Q: The target is an Imm33-like domain-containing protein from Mycobacteriales, possibly just one domain of it, and the binder is a nanobody, numbered sequentially along its chain.

Target: MWYQREVADSVGLAAELDFPRYDQYAMTCERFASADTVLMHRYAHEEDQSGWYIGYPGDDHDHDEAQLHHAYLYELAVAKPAIIGFLALPPDCSVLVGGGAPLVVRHREPLPVREGSLLATMFGDDQTP

Starting nanobody: QVQLVESGGGLVQAGGSLRLSCAASGRSISYDIMAWFRQAPGKEREFVAAVDLLDITNYADSVKGRFTISRDNAKNTVFLQMNSLKPEDTAVYYCAAAPLTPISRRSSKYDYWGQGTQVTVSS

The two are predicted to dock like this:
């Protein structure tokens, strides 16, 4: 909760926190575990679903229902702890996590990392969100 | 909020090459999934290729090895290089954009579309 708030504050979204329960489902793909960079995207969600897709950014397979499966958020968080800070971001957020400073995009625009924030401190002066 | 305009279509003989361009205006497409679709007369619109901001690509099986999608963010433009063209490649080619989500081959996942450019491959 504190960490997720500080991450959201780093990109100006602290007023829009949307905390999921870890026993909610997210959609993932079979390449999640082996991915160096993970794409997170939060769809509009109903009360029993987190709204999150968390998986490989893309490849030559179709990301329809036949290629995706459900997992509990806690399972994905244990497997890749780097996603935890972003799980309270609101719908229509996308995050690229892994391989350096994270990129947060909302409404198709990158969100700048606020100077002096947690993410700025963790990743230094990286100008690429 | 973004306008997409395709160019570079035309008439070409089988075995030839064309390069399509998709110029975007109104906002940056650097953080979008960009794709090409095509539609031949009397057929459904079909997926051709897509690319994300990491340059991860996805191609329809019928064009793999012959077509290359690329993007130039400084020019806000996406390209489709088409080599070894066949008469069955004859179609109107459309550029499309989607939010930063998993790449999809389904046209319903793309919410901005260009007007299309005609490619005709003669035998």

What is the site like?

A: The target's strands present Leu39, His41, Tyr53, Leu96 and Val105, with Asp92 and Ser94 among them. Its loops contribute Arg108 and an acidic, histidine-bearing stretch from Pro57 to His63. All structures and binding effects here come from computation, not experiment.

Q: What do the nanobody replacements Leu54Gly, Arg106Val and Tyr112Trp do?

A: Predicted binding is far weaker, and no reliable pose emerges. Originally, Leu54 rests on target Leu96, Tyr112 rests on target Arg108, and Arg106 grazes target Asp64. No single replacement can be blamed.

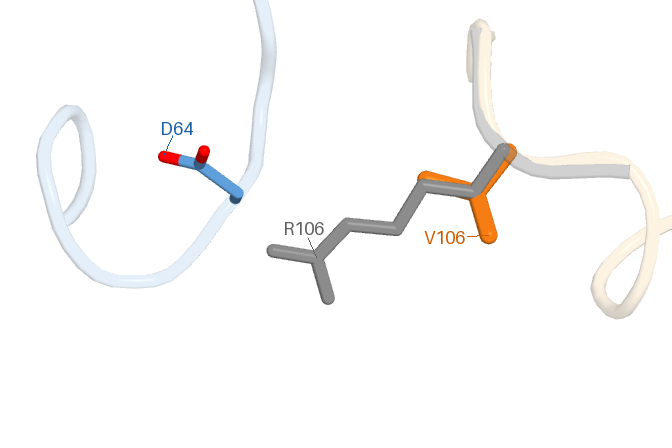
Arg106Val laid onto the earlier pose near target Asp64, with the old side chain gray, the new orange and the target blue. The close-ups each come from a single predicted structure, whose polar contacts are dashed; a bond that most other predictions lack is treated as absent in the text.

Q: What about Thr101Ser with Ile103Leu?

A: This mutant is predicted to bind worse. In CDR3, Thr101 contacts target His41 and Tyr43; serine, a methyl group shorter, keeps only His41. Either residue at 103 merely brushes the target.

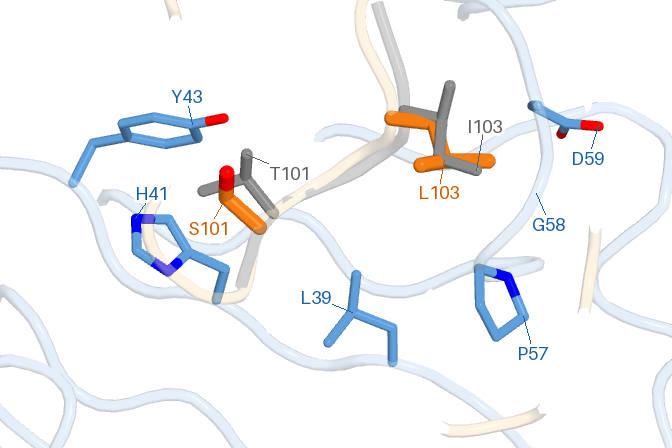
Thr101Ser and Ile103Leu with target His41, Tyr43 and Pro57.

Q: And Asp52Ser, Leu53Trp and Pro102Val?

A: Predicted affinity is much lower, with no trustworthy pose. Asp52 has little contact to lose, but Leu53 lies against target Leu96, and Pro102 against target Leu39, Tyr53 and His63. Either fit may be disrupted.

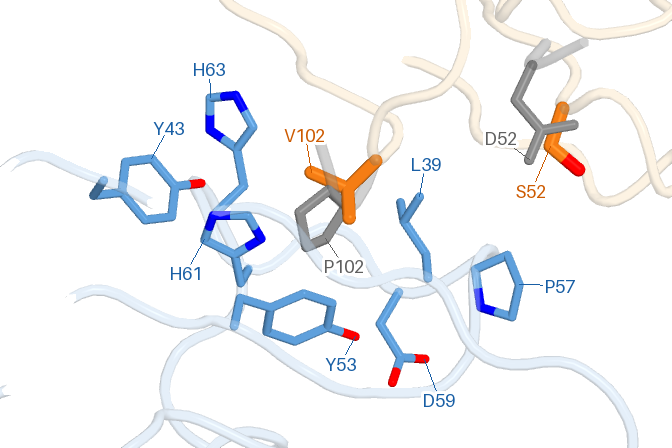
Pro102Val and Asp52Ser with target Leu39, Tyr53 and Pro57.

Q: How do Leu53Phe, Leu54Asp and Pro102Thr fare?

A: The mutant is far inferior by the score, and its placement is uncertain. Both CDR2 leucines that cover target Leu96 are gone, as is the proline ring that restrains CDR3.

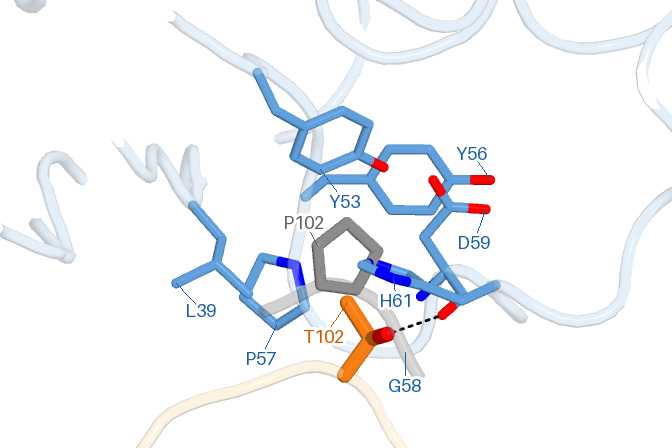
Pro102Thr with target Leu39, Tyr53 and Pro57.

Q: Leu53Phe with Tyr112Trp?

A: This is expected to be a much weaker binder, again without a dependable pose. Larger side chains may fit poorly against target Leu96 or Arg108.

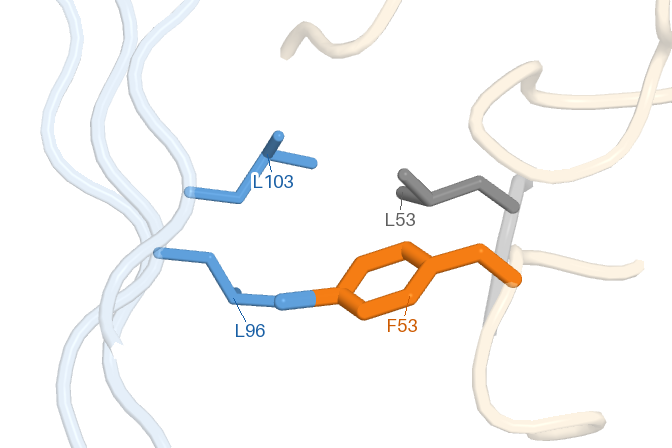
Leu53Phe with target Leu96 and Leu103.

Q: What happens with Ser30Gly, Leu53Pro and Thr101Arg?

A: Predicted binding is stronger, making this the current lead. Arg101 keeps target His41 and trades Tyr43 for a salt bridge with Asp92, a plausible source of the gain. Pro53 touches target Leu96 less than leucine does, and position 30 has no lasting contact either way. Binder Asn58, Ser104 and Arg105 also gain contacts along the acidic loop.

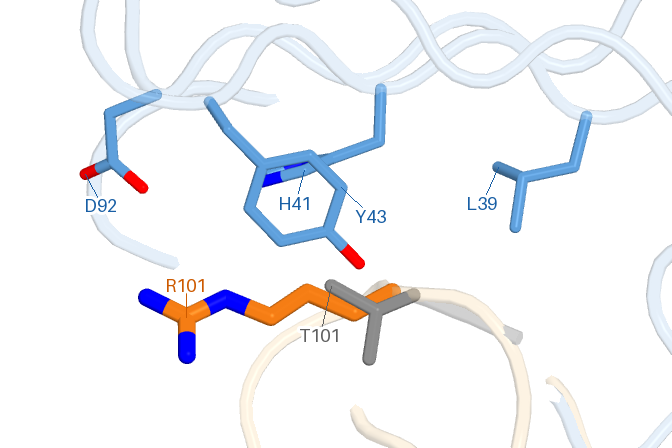
Thr101Arg with target His41, Tyr43 and Asp92.

Q: What about Pro99Asp, Leu100Tyr and Pro102Tyr?

A: The mutant is predicted to bind far worse and has no credible pose. In the current lead, Pro99 leans on target Arg108, while Leu100 and Pro102 cover the strands around target Leu39. Tyrosines may be too bulky there.

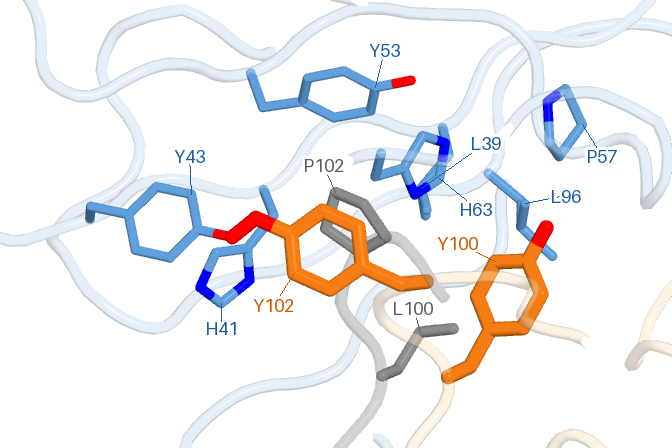
Pro102Tyr and Leu100Tyr with target Leu39, Tyr53 and Leu96.

Q: And Leu54Lys with Ile103Leu?

A: Predicted affinity is higher, and this becomes the current lead. Lysine's long chain preserves the contact with target Leu96, and it adds a hydrogen bond to the target's Ala101 backbone. Binder position 103 goes from skimming the loop to hydrogen bonding with target His61 through its backbone. Either could help.

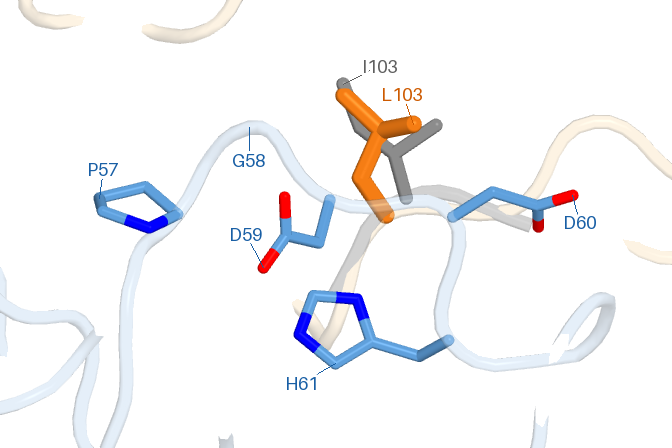
Ile103Leu beside target Pro57 through His61.

Q: What do Arg101Ser and Pro102Ser do?

A: Predicted binding is much weaker. Ser101 retains target His41 but loses the Asp92 salt bridge. Ser102 gives up all of proline's packing against target Leu39, His41, Tyr43, Tyr53 and His61, suggesting that a small polar residue cannot fill this spot.

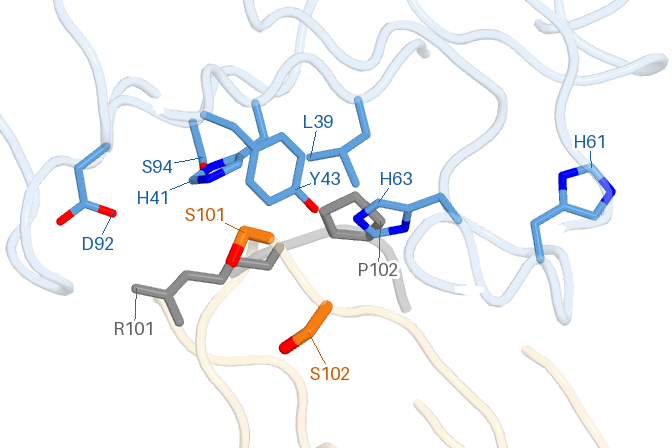
Pro102Ser and Arg101Ser with target Leu39, His41 and Asp92.

Q: Asp52Ile with Leu103Ile?

A: This mutant is superior by the score and takes over as the current lead. Where Asp52 only grazes target Pro57 and Leu96, isoleucine packs against both, plausibly suiting these nonpolar neighbours. Restoring Ile103 forfeits the bonds to target His61. Binder Lys54 shifts to bond with the backbone of target Thr128, and binder Tyr31 with that of Gln127.

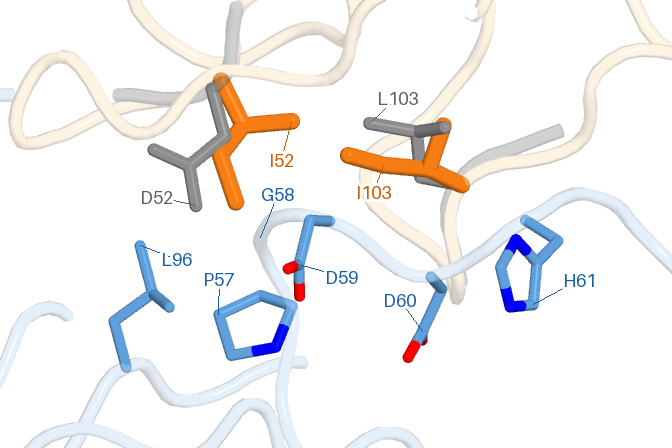
Leu103Ile and Asp52Ile with target Pro57, His61 and Leu96.

Q: How about Asp32Lys and Tyr112Asp?

A: The pair is predicted to bind worse. Both positions face target Arg108: Lys32 swaps a salt bridge for a like charge, and Asp112 loses tyrosine's packing without forming a bridge of its own.

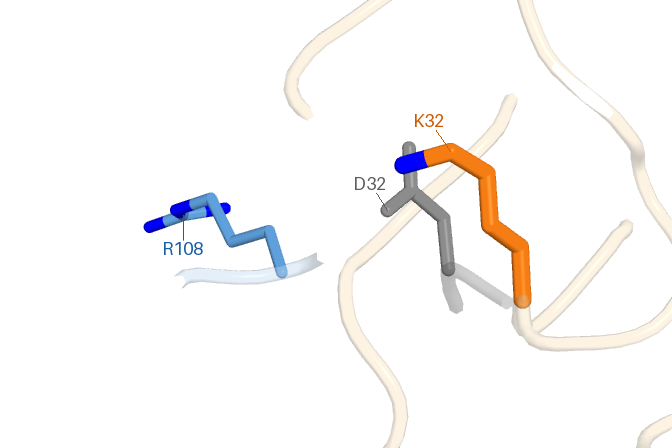
Asp32Lys with target Arg108.

Q: And Pro53Leu, Arg106Ser and Ser107Glu?

A: Predicted affinity is far lower. Leu53 keeps target Leu96 and Leu103 but loses Pro129, and the bonds to target Gln127 and Thr128 vanish. Losing proline may reshape CDR2. Positions 106 and 107 scarcely meet the target, though their more negative charge could be unfavorable near its acidic loop.

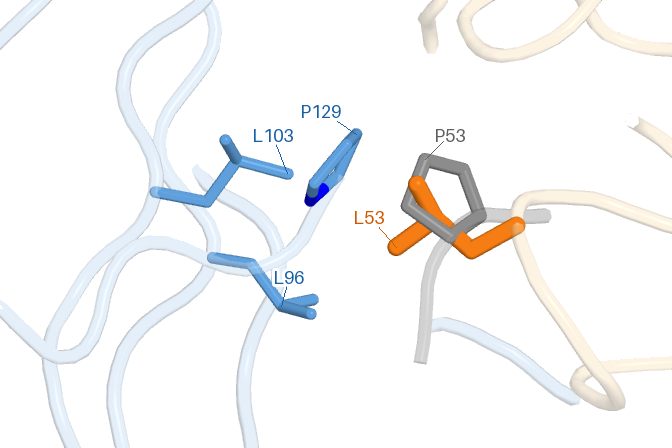
Pro53Leu with target Leu96, Leu103 and Pro129.

Q: What follows from Ala98Leu and Leu100Pro?

A: A much weaker binder is expected. Pro100 retains the backbone hydrogen bond to target Ser94 and contact with Val105, but loses leucine's packing against Leu39 and Ser94. Position 98 only skims target Arg108 either way.

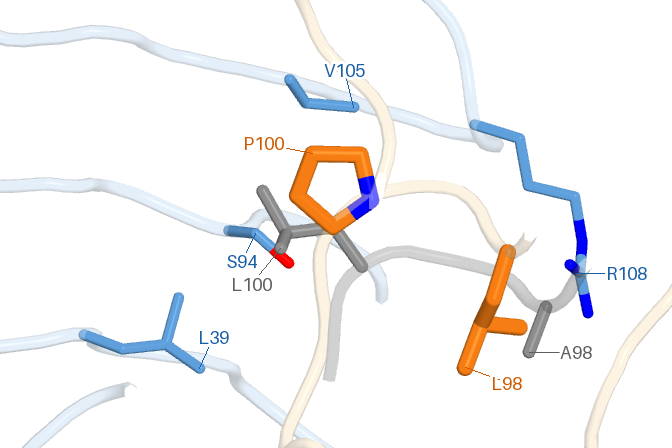
Leu100Pro and Ala98Leu with target Leu39, Ser94, Val105 and Arg108.

Q: Ile52Leu with Asp111Ser?

A: This mutant is inferior by the score. Leu52 holds target Pro57 but not Leu96, and uncharged Ser111 loses the salt bridge to target Arg108. Either loss could matter.

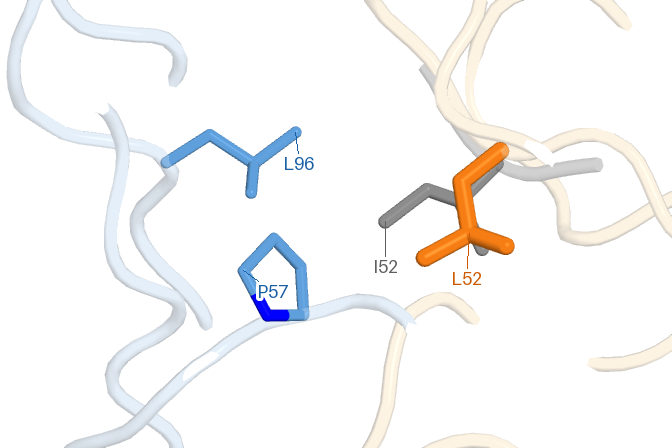
Ile52Leu with target Pro57 and Leu96.

Q: What about Ile52Val, Thr57Ser and Ser104Ile?

A: Predicted binding is essentially unchanged, so the current lead stays. Val52 loses target Leu96, while Ser57 gains a backbone hydrogen bond with target Asp59 and Ile104 newly meets target Pro57. These changes may cancel.

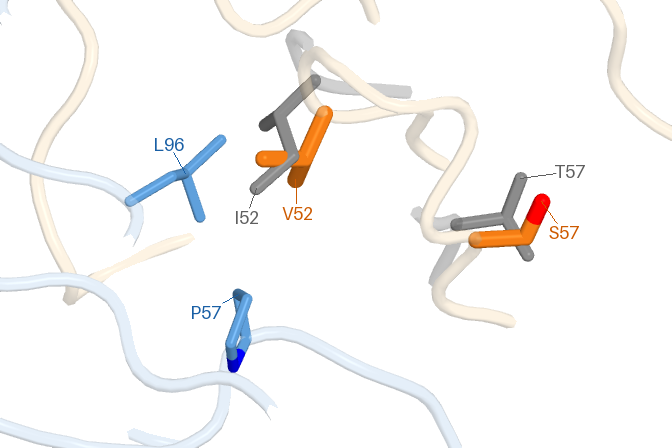
Ile52Val and Thr57Ser with target Pro57 and Leu96.

Q: And Asp32Ser with Leu100Pro?

A: The mutant is predicted to bind far worse. Ser32 drops the salt bridge to target Arg108, and Pro100 again misses target Leu39. Two large declines sharing Leu100Pro suggest that the leucine matters, though it is never replaced alone.

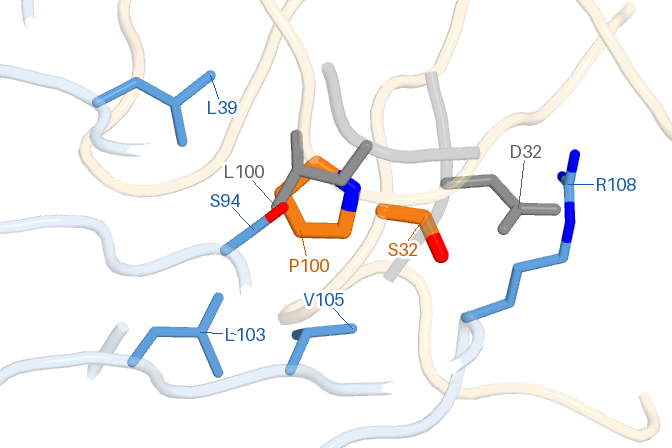
Leu100Pro and Asp32Ser with target Leu39, Val105 and Arg108.

Q: How do Lys54Asn, Ser104Asn and Arg105Tyr fare?

A: Predicted affinity is much lower. The shorter Asn54 loses the bond to target Thr128, and Asn104 adds only glancing contacts. Tyr105 still lies against the acidic loop but lacks arginine's hydrogen bond to the target's Asp60 backbone. Removing two positive charges may also hurt.

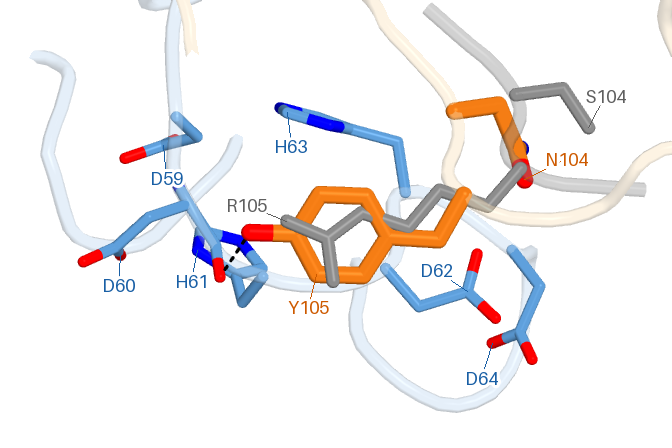
Arg105Tyr and Ser104Asn beside target Asp59 through Asp64.

Q: Which design is best overall?

A: The one carrying Ser30Gly, Asp52Ile, Leu53Pro, Leu54Lys and Thr101Arg. It is predicted to bind far better than the starting nanobody, with a confidently modelled interface.

Final nanobody: QVQLVESGGGLVQAGGSLRLSCAASGRSIGYDIMAWFRQAPGKEREFVAAVIPKDITNYADSVKGRFTISRDNAKNTVFLQMNSLKPEDTAVYYCAAAPLRPISRRSSKYDYWGQGTQVTVSS

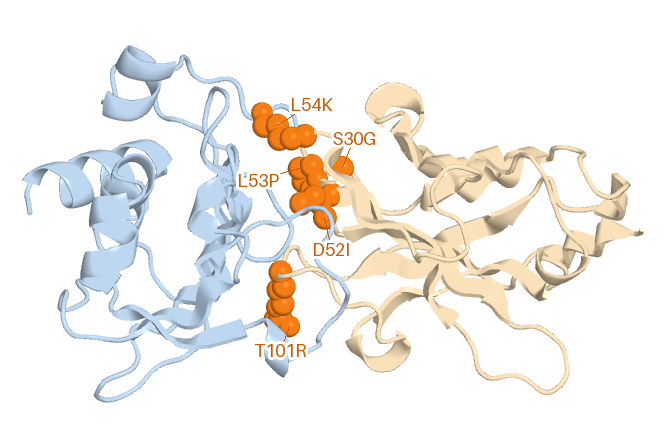
The final complex, with the target pale blue, the nanobody pale orange and side chains differing from the start as orange spheres.

Q: What does this target want from a binder?

A: The predictions favor compact nonpolar side chains on its strands: binder Leu100 against target Leu39 and Val105, Pro102 against His41 and Tyr53, and Ile52 and Pro53 around Leu96. Target Arg108 suits acidic partners at binder positions 32 and 111, with Pro99 and Tyr112 packed alongside.

They also favor long, positive side chains at binder positions 54, 101 and 105. Lys54 and Arg105 bond to the target's backbone, and Arg101 lies against target His41, although its Asp92 salt bridge is not evident in the final model. Binder Tyr31 adds packing around target Val105 and Pro110.

Replacements travel in groups, so individual credit is uncertain. Still, the predictions argue against large aromatics at binder position 53, replacing Leu100 or Pro102, and removing the acids that meet target Arg108.